The target is a 3'-5' exonuclease from Massilia.

Target sequence: MTYIIVDFEATCCNTGQIAREEMEIIEIGAVALHGNGPFTLGQFQSFVKPVRHTQLTAFCKQLTNIPQQKVDSADAFGAVMERFSTWIASFDDAVFCSWGDYDKHQLRQDCDFHGIEYPFGAEHINIKKRFAENMSMRKPCGLEQALAKVGLEFEGQPHRGIDDARNMANLSPYLFF

Starting minibinder sequence: EELTEDELYEIFEEMFRRAAQLIEEGDLAAAREVLNEIRDILENDDYGYDYLDDFEDLFRAAVESLMAEIEELEAQ

This is the structural model for those sequences.
């Protein structure tokens, strides 16, 4: 079994101008962990060109630190998903993990919109909830708060998919082991 | 009873749209009141909604971004 920890960044706004169903993935970050120990088996990162709201809002660029040029020069969702699906299939019994349920719902939405086969099986692990349960917390918390609770600092750039996924992987002793 | 993800998102979307419209109209005091209401909803422990947990950080960032915009407009 392989834990695939995934973080998506998507088109977003602060003015209500992008409807939930029109949000699109613009970055995929993922880390593969061995099921029997805290060993990183690989990483995946790609930007994705949006097609519905092609100009990133100022808010989105500020929040994610993703410049317009990165998404303008990126491959379309179908091409990126072909690479991502191939990468996922290289691992034994891959299980989709994410910080919350949002990433699962967003991936299904983008796959449905583009007519692309969903790359994971039915199983999904909400590691935000699992962390809270394992730490006996009353409510789930954000990634930076979770890191602080175990004496870790965020490494890299917050709100970049690969950096978020790597920091979630650093919590693996409190999630899986 | 728990609101659905779509219902919660629509409520916040409408409130952000309203705040943005008030800023565009120059009614910064009313815009601040809407943004404060959003913040109060996000800080209320009575929700227990899985959906709010997923979008809370995004919505907090959106509130702070619009509040900063209001503060800049008020300073000029």
């Amino acid at each position: 079994m392989t834990y695939i920890i995934v973080d998506f960044e998507a088109t977003c706004c602060n003015t209500g101008q992008i409807a939930r169903e029109e949000m699109e993935i613009i970055e995929i970050g993922a880390v593969a962990l061995h099921g029997n120990g805290p060993f990183t088996l690989g990483q995946f990162q790609s930007f994705v060109k949006p097609v519905r709201h092609t100009q990133l809002t100022a808010f989105c660029k500020q929040l994610t630190n993703i410049p317009q040029q990165k998404v303008d020069s990126a491959d379309a969702f179908g091409a990126v998903m072909e690479r991502f699906s191939t990468w996922i299939a290289s691992f034994d019994d891959a299980v989709f993990c994410s910080w919350g349920d949002y990433d699962k719902h967003q991936l299904r939405q983008d796959c449905d919109f583009h007519g692309i086969e969903y790359p994971f099986g039915a199983e999904h692990i909400n590691i935000k909830k699992r962390f809270a349960e394992n730490m006996s917390m009353r409510k789930p918390c954000g990634l930076e708060q979770a890191l602080a609770k175990v004496g870790l600092e965020f490494e890299g750039q917050p709100h970049r998919g690969i950096d978020d996924a790597r920091n979630m992987a650093n919590l693996s002793p409190y999630l899986f082991f | 009873e728990e609101l659905t993800e779509d219902e919660l998102y629509e409520i916040f979307e409408e409130m952000f749209r309203r705040a943005a419209q008030l800023i565009e109209e120059g009614d910064l005091a009313a815009a601040r009141e809407v943004l404060n209401e959003i913040r109060d909803i996000l800080e209320n422990d009575d929700y227990g909604y899985d959906y709010l947990d997923d979008f809370e950080d995004l919505f907090r960032a959106a509130v702070e971004s619009l509040m900063a915009e209001i503060e800049e407009l008020e300073a000029q």

All structures and binding effects described here are predicted by computation, and none is measured in a laboratory.

Design 1. What does A62->N, in the binder's third helix, do to the starting sequence?

Result: Predicted binding is greatly reduced, so the start remains the parent sequence, the best so far and the basis for the next design. A62 sits against target N14 and F59, whereas the variant cannot be placed on the target with confidence. The larger, polar asparagine probably fits poorly in a space that suits a methyl group.

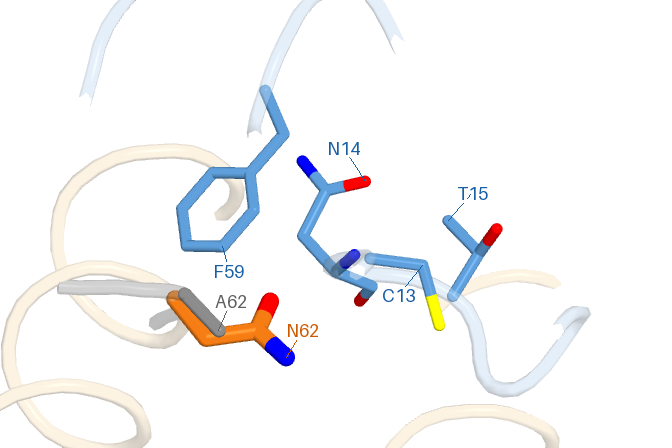
A62->N beside target N14 and F59, with the old side chain in gray, the new one in orange and target residues in blue. Each close-up shows one of several predicted models, with close polar atoms joined by dashes; some don't hold up in repeat predictions, and the text doesn't count them.

Design 2. How does the binder respond to E13->I + F16->R + A20->L in helix 1, together with A61->Y in helix 3?

Result: The set is predicted to be very harmful and is dropped. In the parent sequence, E13, F16 and A20 line the target loop from N14 to G16, and A61 meets target F59. The variant has no reliable bound arrangement. Trading an aromatic ring for a charge or enlarging the alanines could spoil the fit, but no substitution can be singled out.

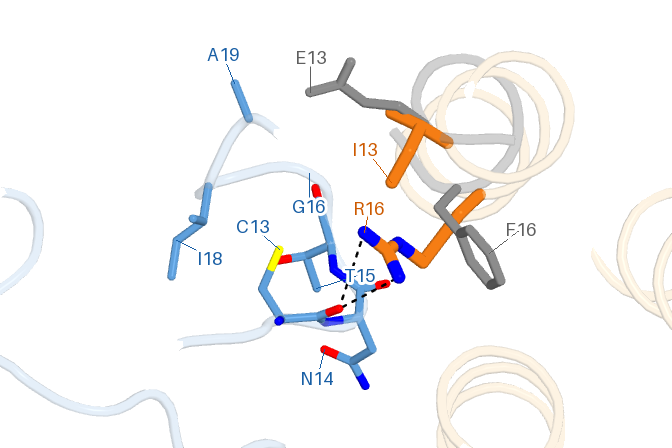
F16->R and E13->I near target N14, T15, G16 and I18.

Design 3. What follows from Y9->P + R17->K in helix 1 and D50->S + L58->M in helix 3?

Result: Predicted binding is essentially unchanged, and the parent sequence stays. P9 loses the tyrosine's contact with target R20. K17 touches target G16 without arginine's backbone hydrogen bond, and M58 keeps target F59 but loses C12. Binder E13 also comes near the like-charged target E21. S50 gives up both a salt bridge to target K129 and an unfavorable approach to target D101, which may offset each other. The contacts do not explain why the other losses cost so little.

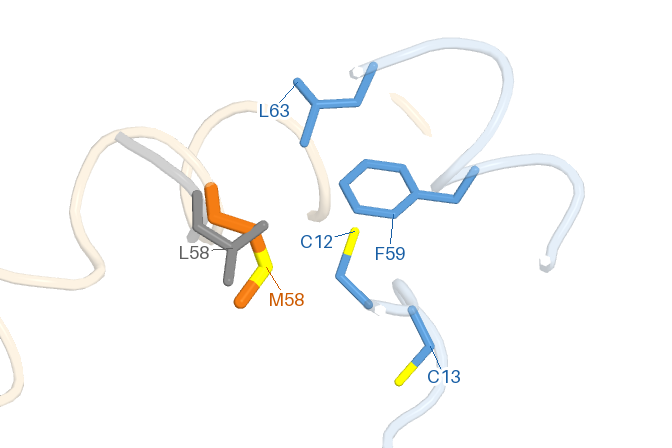
L58->M near target C12, F59 and L63.

Design 4. What happens with E13->Y + R17->F in helix 1 and A61->M + S65->E in helix 3?

Result: These substitutions are predicted to impair binding severely and are not kept. The parent sequence meets target G16 through E13 and R17, and target F59 through A61 and S65. The variant's position on the target is uncertain. Its new side chains cannot reproduce the hydrogen bonds that R17 and S65 donate or share with the loop in the same geometry, which may contribute.

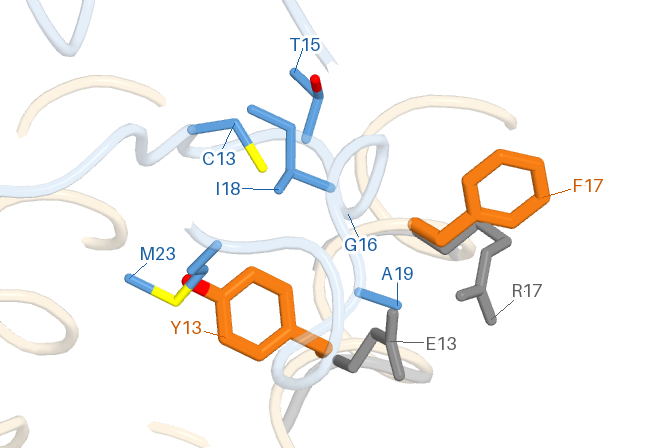
E13->Y and R17->F near target T15, G16 and I18.

Design 5. What is the effect of F55->D, in helix 3?

Result: Predicted binding is reduced, so F55 stays. Its ring lies against target R20 and Y102. Aspartate forms a salt bridge with R20 but loses Y102. This suggests that a broad surface covering both residues is worth more here than a charge pair.

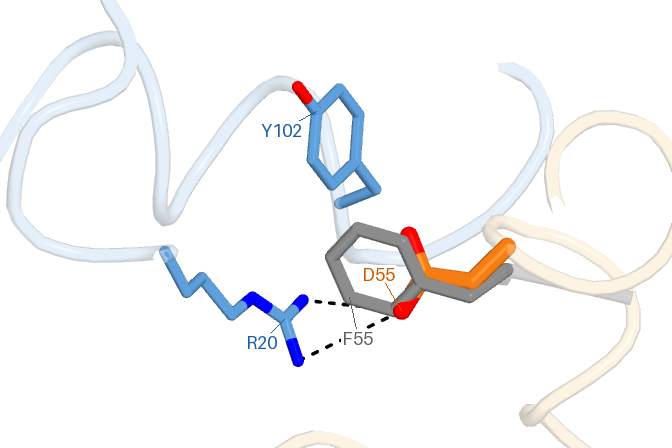
F55->D with target R20 and Y102.

Design 6. How does E13->D + R17->L + A20->Q in helix 1 fare with L66->K in helix 3?

Result: The combination is predicted to be harmless, though no better, and is not adopted. D13 still touches target G16, Q20 target T15, and K66 target N14. L17 loses arginine's hydrogen bond to G16 but stays against it, and its backbone bonds to that of target T15. Binder E69 gains a hydrogen bond to target N14. These positions seem to tolerate change when the loop stays covered.

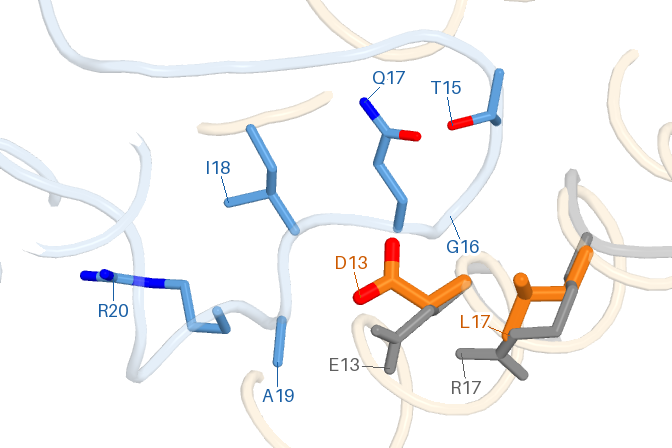
E13->D and R17->L near target T15, G16 and I18.

Design 7. What does S65->E, in helix 3, do by itself?

Result: It is predicted to be very harmful, and serine is retained. S65 hydrogen-bonds to target N14 and rests against target F59. Glutamate keeps the F59 contact but loses the bond, so the site appears to need a short polar side chain. This substitution could be enough to account for the outcome of design 4.

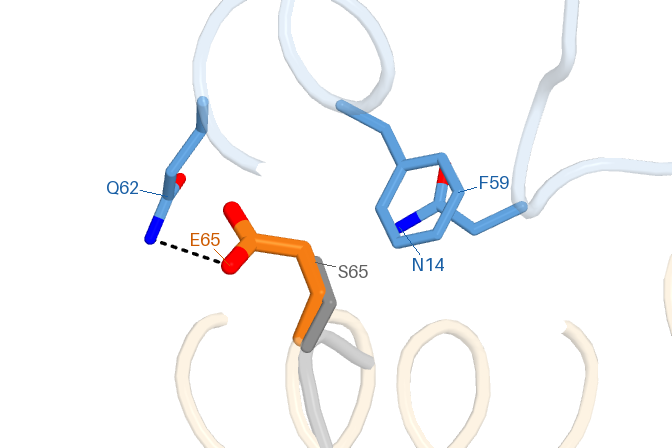
S65->E with target N14, F59 and Q62.

Design 8. What comes of M67->R, in helix 3?

Result: Predicted binding is about the same, and the parent sequence stands. Neither side chain makes lasting contact with the target, so the added charge presumably has nothing to act on.

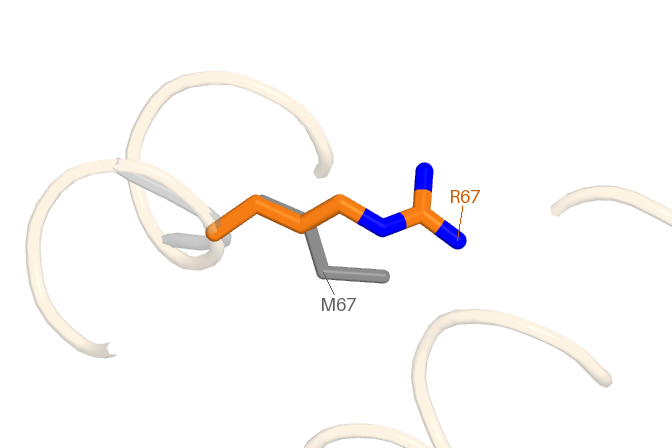
M67->R, with no target residue close enough to draw.

Design 9. How does E13->N, in helix 1, affect the complex?

Result: Predicted binding is improved, and this becomes the parent sequence. N13 keeps the contact with target G16 and adds a hydrogen bond to the backbone of target I18. Unlike glutamate, asparagine can donate a hydrogen bond as well as accept one. Shortening alone seems an unlikely explanation, since the similarly sized aspartate made no such bond in design 6.

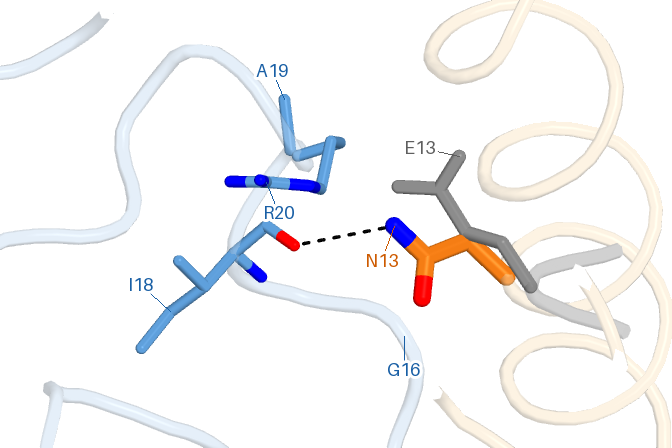
E13->N with target G16, I18 and A19.

Design 10. What about Y49->G, in the binder loop before helix 3?

Result: The substitution is predicted to be harmless but brings no gain, so Y49 stays. Neither residue steadily engages the target, which probably explains why a whole ring can go unnoticed.

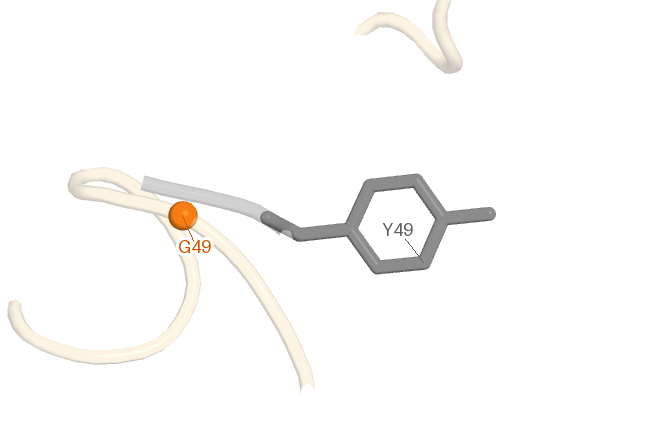
Y49->G, with no target residue near enough to show.

Design 11. What does T4->N do in the loop before helix 1?

Result: Predicted binding is effectively unchanged, and the substitution is left behind. Position 4 has no persistent target contact in either form. Binder E10 newly touches target A19 and hydrogen-bonds to the backbone of target R20, yet these additions bring no evident benefit.

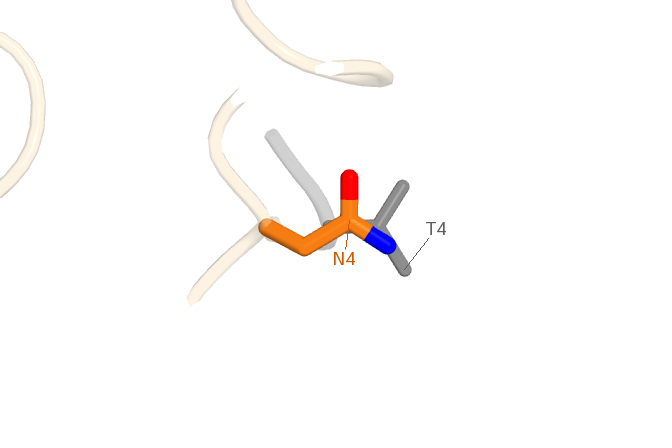
T4->N, with the old binder overlaid on the new pose and no target residue in range.

Design 12. What is the outcome of E5->W + D6->A in helix 1 with F55->D + A61->L in helix 3?

Result: The group is predicted to impair binding and is set aside. W5 touches target R20 but lacks the salt bridge to it and the contact with target H105 that E5 now makes. A6 loses a faint contact with R20. D55 only grazes target R20 and Y102, L61 only skims target F59, L63 and H159, and binder Y9 loses target M23. F55->D was predicted to be harmful alone, so it may explain much of this.

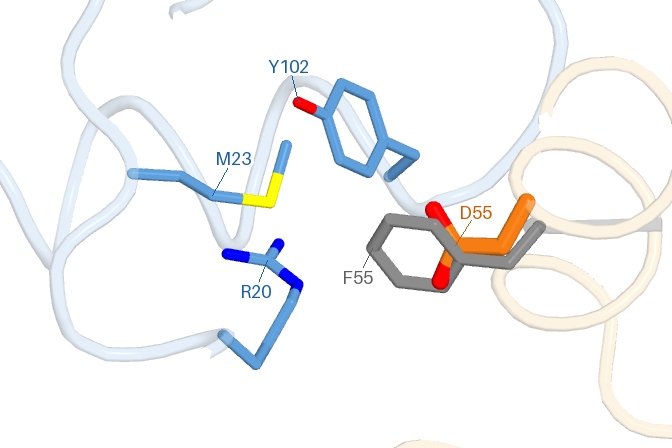
F55->D near target R20, M23 and Y102.

Design 13. What happens when Y9->S + N13->L in helix 1 accompany D53->E + F55->S in helix 3?

Result: Predicted binding is sharply reduced, and the parent sequence is kept. S9 no longer reaches target R20 or M23, and S55 hardly meets target Y102. L13 brushes the target loop without the hydrogen bond to I18. E53 preserves a backbone hydrogen bond to target K128. Removing both rings around R20 along with the asparagine's bond is a plausible cause, though their shares are unknown.

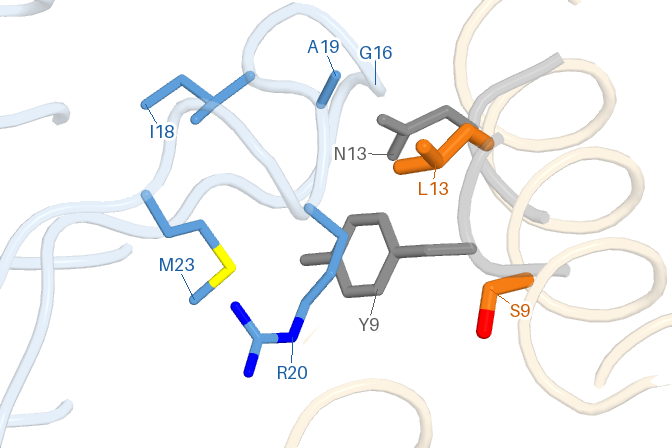
N13->L and Y9->S near target G16, I18, R20 and M23.

Design 14. How does the binder take Y9->R + F16->Y + A20->K in helix 1 and A62->G in helix 3?

Result: Together they are predicted to be very harmful, and none is carried forward. No dependable complex emerges. R9 would put a positive charge where tyrosine lay against target R20 and M23. Y16 and K20 would alter the face covering target N14 and T15, and G62 removes the methyl against target N14 and F59 and may loosen the helix. Any of these could contribute.

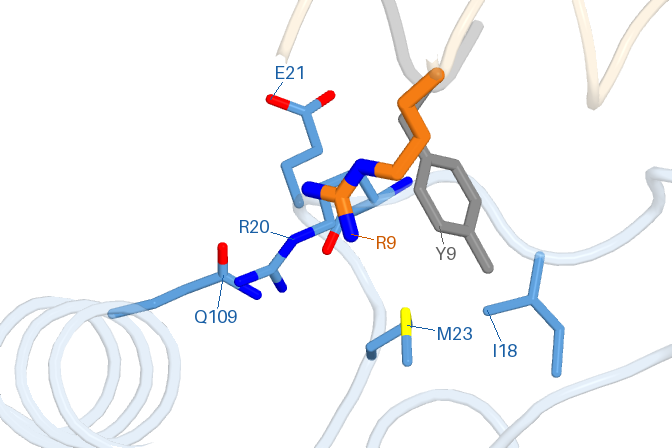
Y9->R near target R20, E21 and M23, with the variant overlaid on the earlier design's pose.

Design 15. What follows from N13->I in helix 1 with D54->Q + L58->F + S65->Q in helix 3?

Result: Predicted binding is strongly reduced, leaving the parent sequence in place. The variant's binding mode is unresolved. The substitutions replace the hydrogen-bond partners of target I18 (N13), the backbone of target D101 and Y102 (D54), and target N14 (S65), while enlarging L58 against target C12 and F59. Short polar groups may be hard to replace at these sites, but this design does not separate the effects.

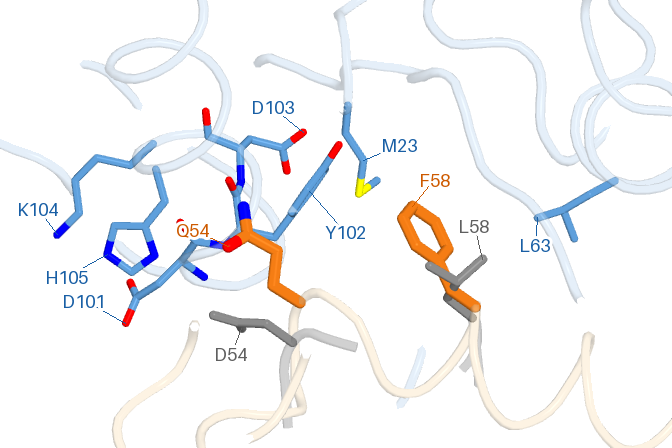
D54->Q and L58->F near target L63, D101 and Y102, with the variant overlaid on the earlier design's pose.

Design 16. What does Y9->F in helix 1 do alongside F55->Y + A61->E + L66->F in helix 3?

Result: The set is predicted to impair binding greatly and is discarded. Locally, little looks amiss: F9 keeps target R20 and M23, Y55 adds a hydrogen bond to target R20, E61 reaches target F59 and L63, and F66 covers target N14 and T15. However, binder F16 and A20 lose their hold on that N14–T15 stretch. The bulky F66 may displace them, although it is not tested alone.

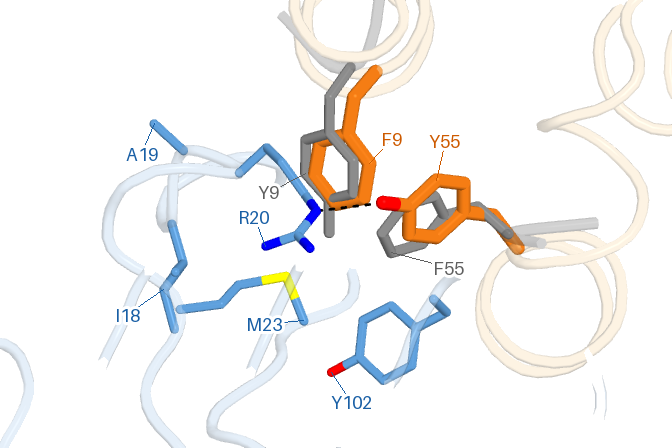
Y9->F and F55->Y near target R20, M23 and Y102.

Design 17. What comes of D6->Y + L28->Y + G48->D + L66->N, in helix 1, helix 2, a loop and helix 3 respectively?

Result: The combination is predicted to be helpful and becomes the parent sequence. Where D6 only grazed target R20, Y6 lies against target R20 and E21 and hydrogen-bonds to target Q109. N66 keeps the contact with target N14 and adds a hydrogen bond to its backbone. Binder Y51 gains contact with target H105, and binder S65 settles closer against N14. Y28 and D48 make no steady target contact. Y6 and N66 are therefore the likeliest contributors, though neither is isolated.

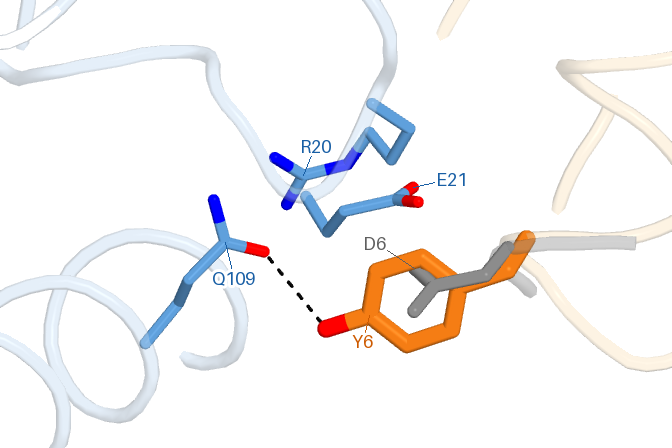
D6->Y with target R20, E21 and Q109.

The best design overall is design 17, which carries D6->Y + E13->N + L28->Y + G48->D + L66->N. Its predicted binding is greatly improved over the start, and its interface is modelled with confidence.

Final sequence: EELTEYELYEIFNEMFRRAAQLIEEGDYAAAREVLNEIRDILENDDYDYDYLDDFEDLFRAAVESNMAEIEELEAQ

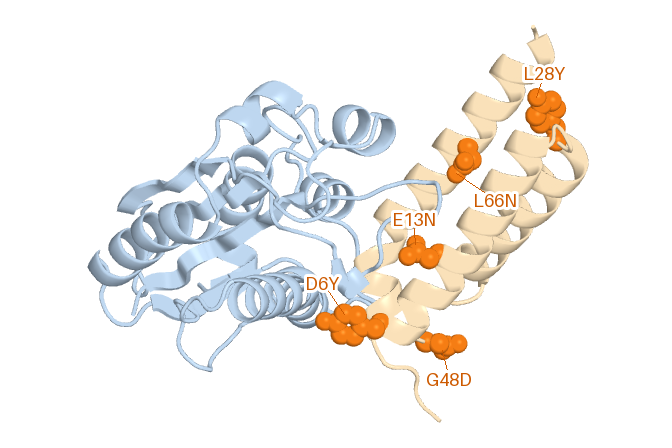
The whole final complex, with the target in pale blue, the binder in pale orange and side chains that differ from the start as orange spheres.

The predictions favor a binder that holds the target's N14–I18 loop between helices 1 and 3 using short polar side chains. Asparagine at binder position 13 and serine at 65 have the clearest support, while asparagine at 66 is supported only as part of a group. Binder F16 and A20 cover the same loop. Against target F59, the predictions favor a small A62, with A61 and a medium-sized hydrophobic residue at 58 alongside.

Around target R20, the favored surface is aromatic: binder F55 bridging to target Y102, and probably Y6 reaching target Q109. Binder Y9 also lies there but seems less critical, since one design loses it without a predicted cost. Binder E5, D50 and D53 pair with target R20, K129 and K128, and binder D54 bonds to the backbone of target D101 and Y102, though none of these is tested alone.

The predictions argue against asparagine at binder position 62, glutamate at 65 and aspartate in place of the ring at 55. More tentatively, they disfavor bulky side chains crowding the target's N14 loop. Single substitutions away from the interface, at binder positions 4, 49 and 67, offer no predicted gain.